# Side-chain changes in a minibinder against a DUF1642 domain-containing protein

The target was a DUF1642 domain-containing protein. Its binding site combined a largely hydrophobic helical face with neighbouring strand and loop residues, and the binder was a 76-residue minibinder. All structures and outcomes described here were computed from a structural model and remain plausible predictions, unverified by measurement.

Target sequence: MSEEKLYAVKNDEGKYLDSTSFWNDNAGIAFKSSYIMLEWAEIFDGHVVTLIEEPEKVVLSEKQAKIVEGAHNDKLPACYISSKSDDEELLMKAYVNGYTVAKEKKYGVWVPYINNKMYYKDGRGSDDLDIASADCLNDKNQQFTEAEIEHYGLQDCEKEEVTDDEL

Starting binder sequence: SRNFSREEIDEYVEFAASIAESGVKLSPEELEAILNELSSMLDFMMEHYDYEEPEDMRFGYPRHVAILRIIKKLRQ

In the starting design, binder helix 3 lay against the target's helical residues Y35, I36, E39, W40, I43 and F44, and its far end reached target T20, S21 and F22. Binder helix 2 and the following loop extended the interface to target I29 and F31. Each variant was made from, and compared with, the best design at that point, termed the template.

## 1. P62S

Binder P62, in helix 3, had no steady contact with the target. The binder carrying P62S outperformed the template in predicted binding, and the change was retained.

S62 made no steady contact either, but binder D50 now packed against target K32, and binder R75 gained a hydrogen bond to target S21. Since proline disrupts helical hydrogen bonding, its removal may have let the helix settle more favorably.

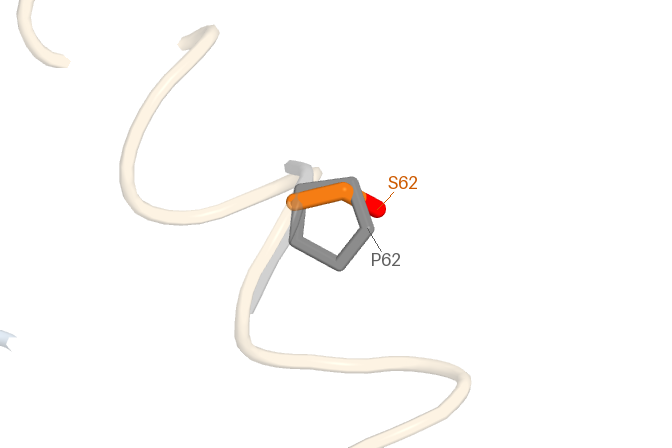
P62S, with the old side chain gray and the new one orange; target residues, blue in close-ups, are too distant to appear here. Dashes in these pictures mark polar contacts in a single prediction; the description keeps to bonds found in a majority of the models.

## 2. M46V and R69E

This variant combined M46V in helix 2 with R69E in helix 3. Binder M46 had rested on target I29 and F31, and binder R69 on target I43. Together, the changes were predicted to hurt binding severely.

The variant could not be placed reliably on the target. Valine may have been too short, or glutamate may have been repelled by nearby target E39 and E42, but the two effects could not be separated.

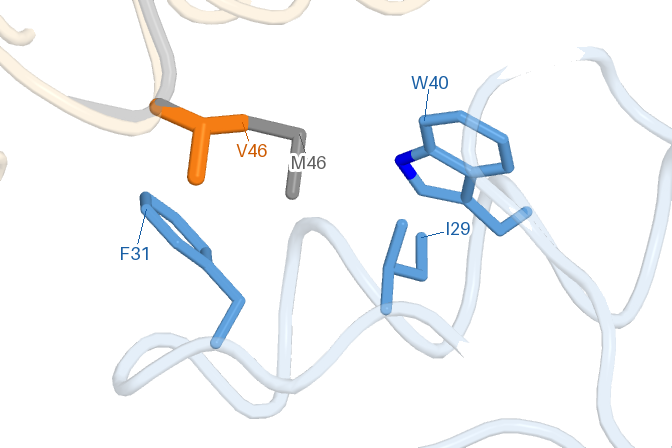
M46V beside target I29, F31 and W40, with the variant laid onto the template's pose.

## 3. Y51F

Binder Y51, in the loop after helix 2, lay against target F31 and I36. The computed effect of Y51F on binding was strongly unfavorable.

No dependable bound arrangement emerged. Only a hydroxyl group had been removed, and it had shown no hydrogen bond to the target, so the contacts did not explain the loss.

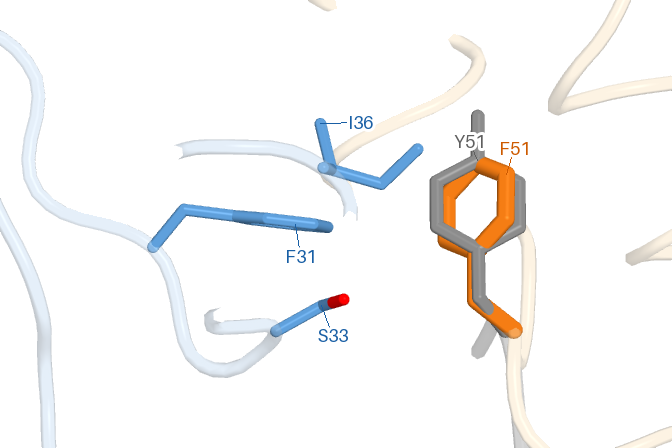
Y51F with target F31, S33 and I36.

## 4. M46L

Binder M46, which contacted target I29 and F31, was next replaced by leucine. When this change was made, predicted binding fell sharply.

L46 kept both partners, and binder H64 gained packing against target W40, so the contacts offered no clear cause. Branched leucine may have fitted this surface less well than flexible, unbranched methionine.

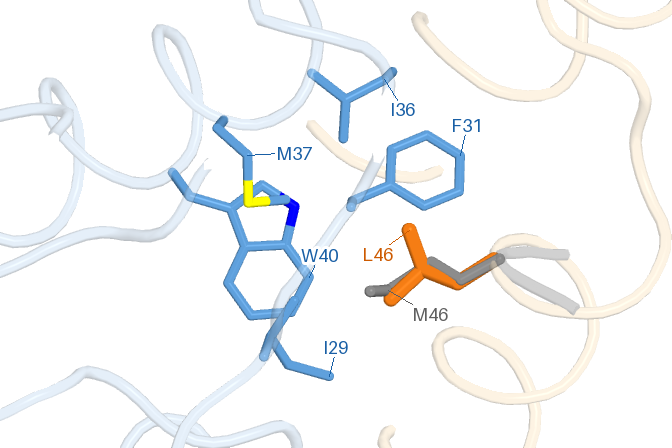
M46L with target I29, F31, I36, M37 and W40.

## 5. R75H

Near the end of helix 3, binder R75 formed hydrogen bonds to target S21 and the backbone of target T20, while lying against target F22. The binder carrying R75H underperformed the template in modelled binding.

H75 only grazed these three residues. Histidine probably lacked the reach and the multiple hydrogen-bond donors that suited arginine to this polar edge of the site.

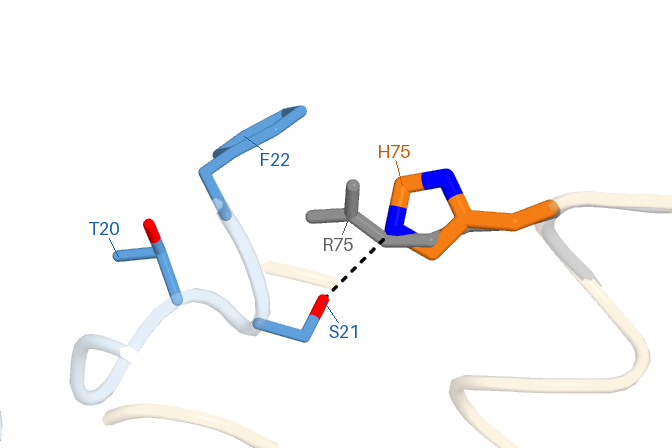
R75H with target T20, S21 and F22.

## 6. S39Q and K73R

The next variant paired S39Q in helix 2 with K73R in helix 3. Binder S39 had a hydrogen bond to the backbone of target S19, whereas binder K73 had no persistent target contact. The pair was predicted to help binding, and both changes joined P62S in the template.

Q39 preserved the hydrogen bond and added packing against target T20, while R73 still lacked a steady partner. Binder M46 exchanged its contact with target I29 for one with W40. The longer glutamine offered a plausible explanation, although neither change was tested alone.

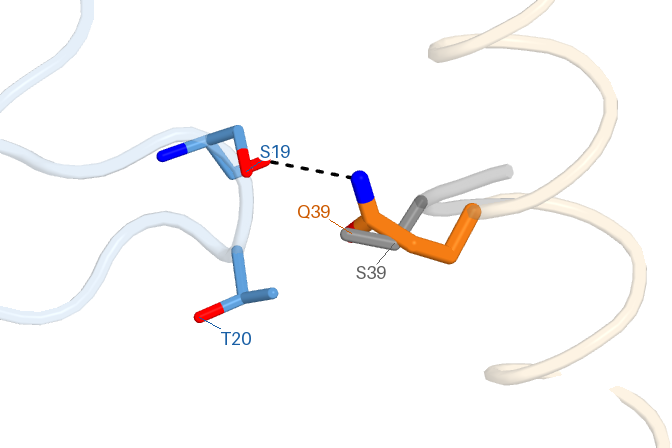
S39Q with target S19 and T20.

## 7. V65K

Binder V65, in helix 3, packed against target E39. The predicted effect of V65K on binding was highly unfavorable.

Despite its complementary charge, K65 merely brushed target E39, as it did I43. Binder Y61 lost a hydrogen bond to the backbone of target Y35, binder H64 lost its bond to target W40, and binder M46 shifted from target W40 back to I29. A long, charged side chain apparently unsettled a region that accommodated compact valine.

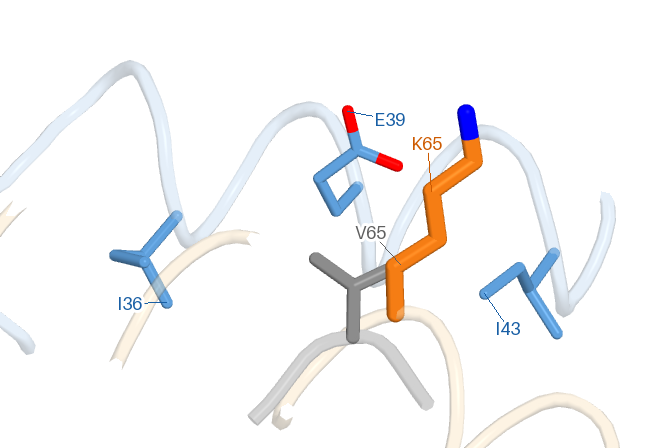
V65K with target I36, E39 and I43.

## 8. R75W

R75W replaced the binder arginine that hydrogen-bonded to target T20 and S21 and rested on F22. With this change, expected binding dropped steeply.

The model found no convincing placement for the binder. A rigid indole might have packed against target F22, but probably could not reproduce arginine's hydrogen bonds, as had been inferred for histidine.

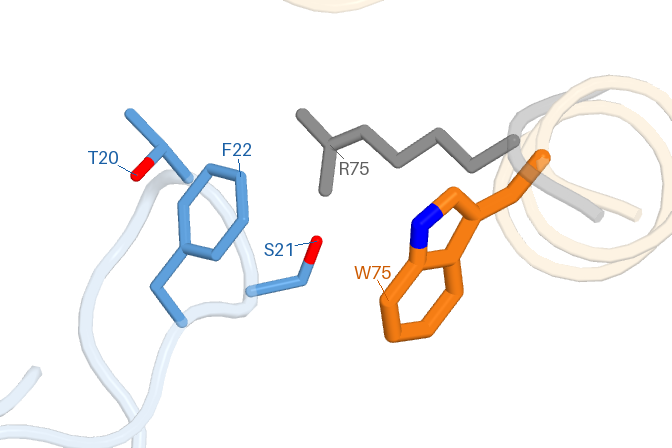
R75W beside target T20, S21 and F22, with the variant superimposed on the template's pose.

## 9. R69F

Binder R69, which leaned on target I43 from helix 3, was now changed on its own. The binder carrying R69F fell far short of the template in predicted binding.

F69 still packed against I43, leaving the loss unexplained by contacts. One possibility was that arginine's positive charge complemented the nearby acidic target residues E39 and E42. This would also fit the earlier variant containing R69E.

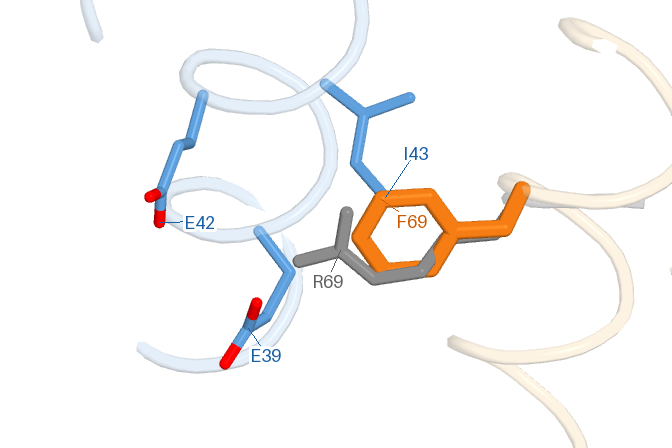
R69F with target E39, E42 and I43.

## 10. H64F

The next change, H64F, concerned a helix 3 residue that touched target I36 and hydrogen-bonded to target W40. It was predicted to help binding and was carried forward with P62S, S39Q and K73R.

F64 gave up the hydrogen bond but packed against both I36 and W40, suggesting that this hydrophobic patch preferred a nonpolar ring. The surrounding interface also shifted. Binder M46 regained target I29 and binder M57 reached target Y35, while binder L42 left target W40 and binder Y61 lost its bond to the target Y35 backbone. The bond from binder R75 to target S21 moved to that residue's backbone.

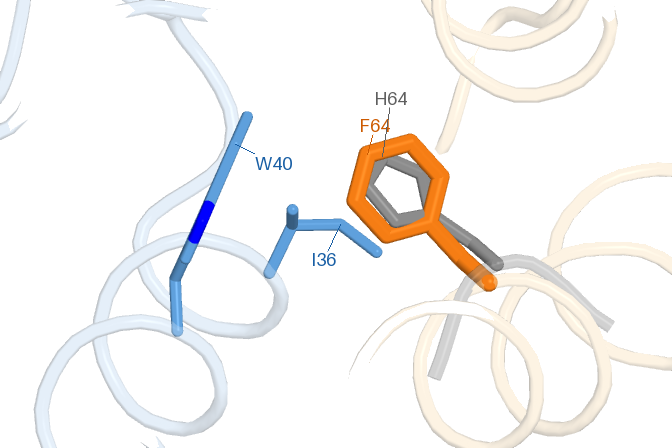
H64F with target I36 and W40.

## 11. L68F

Binder L68, in helix 3, sat against the hydrophobic cluster of target W40, I43 and F44. The modelled effect of L68F on binding was severely unfavorable.

No reliable complex was obtained. Leucine probably filled the available space already, leaving little room for a larger, rigid ring.

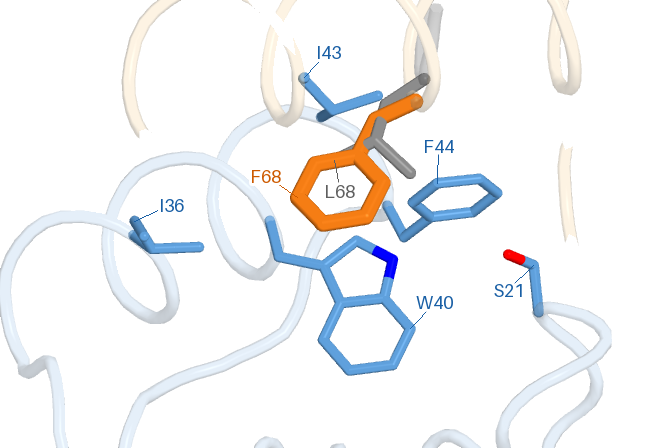
L68F with target S21, I36, W40, I43 and F44.

## 12. V65F

V65F placed an aromatic ring where the binder's valine had contacted target E39. When it was introduced, predicted binding went down.

F65 reached target Y35 and I36 as well as E39. However, binder M57 lost target Y35, and binder Y61 lost both its packing and its hydrogen bond with target E39. Like lysine at this position, the larger side chain appeared to disturb its neighbours' interactions.

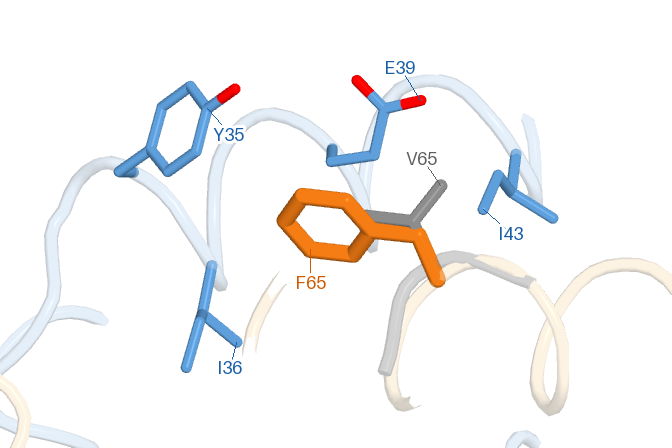
V65F with target Y35, I36, E39 and I43.

## 13. Y51N and L68V

Binder Y51 had covered target F31 and I36, and binder L68 had met target W40, I43 and F44. The binder carrying both Y51N and L68V greatly underperformed the template in computed binding.

Its position on the target was uncertain. Both changes reduced hydrophobic surface and may have left gaps at the interface, but neither could be assigned the loss individually.

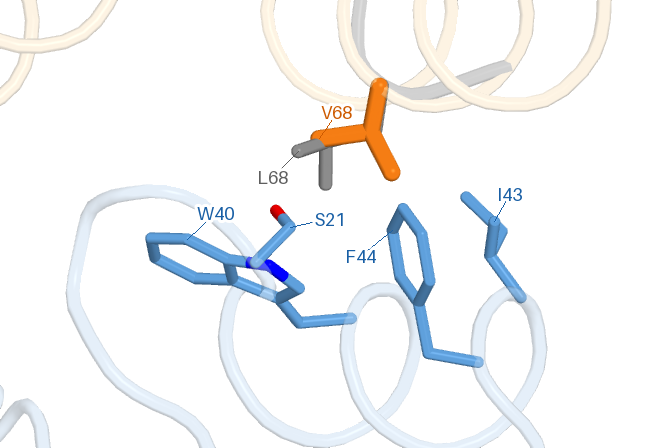
L68V beside target S21, W40, I43 and F44, with the variant laid onto the template's pose.

## 14. R75F

R75F returned to the binder arginine that now bonded to the backbones of target T20 and S21 and packed against F22. The change was predicted to hurt binding greatly.

The model yielded no trustworthy binding geometry. Phenylalanine has no side-chain hydrogen-bond donor, and the result supported the inference that an aromatic ring could not replace arginine's polar reach.

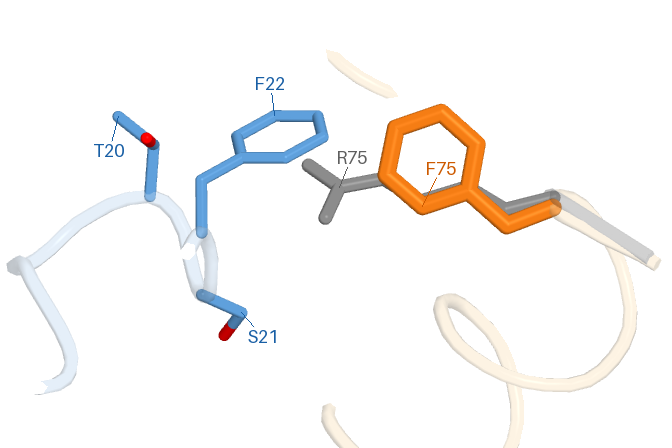
R75F beside target T20, S21 and F22, with the variant overlaid on the template's pose.

## 15. Y51F

Y51F was repeated on the current template, in which binder Y51 still contacted target F31 and I36. Its predicted effect on binding was essentially neutral, and the template kept tyrosine.

F51 retained both contacts, suggesting that the ring sufficed here. The same change had been strongly unfavorable before S39Q, K73R and H64F were adopted. Those changes may have made the interface more tolerant, although the contacts did not show how.

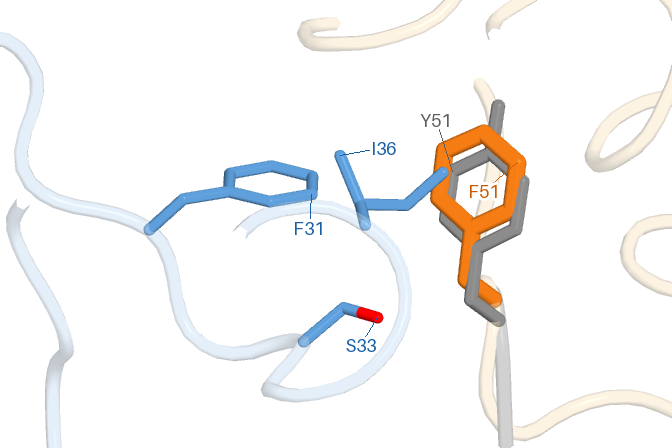
Y51F with target F31, S33 and I36.

## The resulting design and the target's preferences

The best design carried S39Q, P62S, H64F and K73R. Its predicted binding was far better than that of the starting design, and its interface was modelled with confidence.

Final binder sequence: SRNFSREEIDEYVEFAASIAESGVKLSPEELEAILNELQSMLDFMMEHYDYEEPEDMRFGYSRFVAILRIIKRLRQ

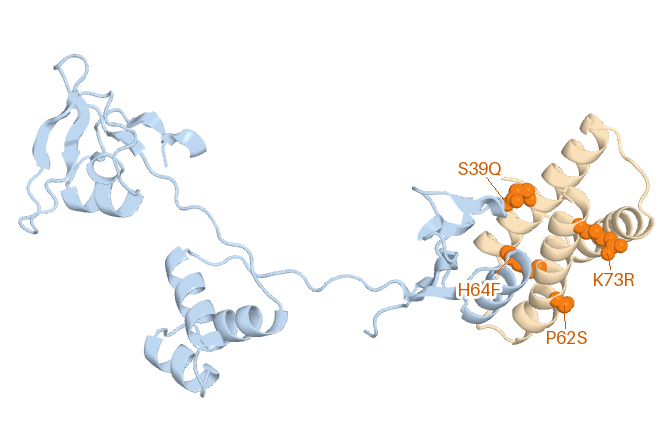
The whole final complex, with the target pale blue, the binder pale orange and the side chains that differ from the start as orange spheres.

The predictions favored a closely fitted hydrophobic centre. This comprised phenylalanine at binder position 64 against target I36 and W40, leucine at 68 against target W40, I43 and F44, and methionine at 46 across target I29, F31 and W40. An aromatic ring at binder position 51 covered target F31 and I36, with tyrosine the safer choice across templates. Compact valine at binder position 65 appeared to leave room for neighbouring Y61 to bond to target E39. Binder M57, Y61 and K72 also contacted the target's helical face but were never varied.

At the edges, the predictions favored long polar side chains: arginine at binder position 75 for the backbones of target T20 and S21, and arginine at 69 beside target I43. Binder Q39, against target S19 and T20, was supported only in combination with R73, and serine was preferred to proline at binder position 62. The binder changes to avoid, on these predictions, were aromatic rings at 68, 69 or 75, larger side chains at 65, and leucine in place of methionine at 46.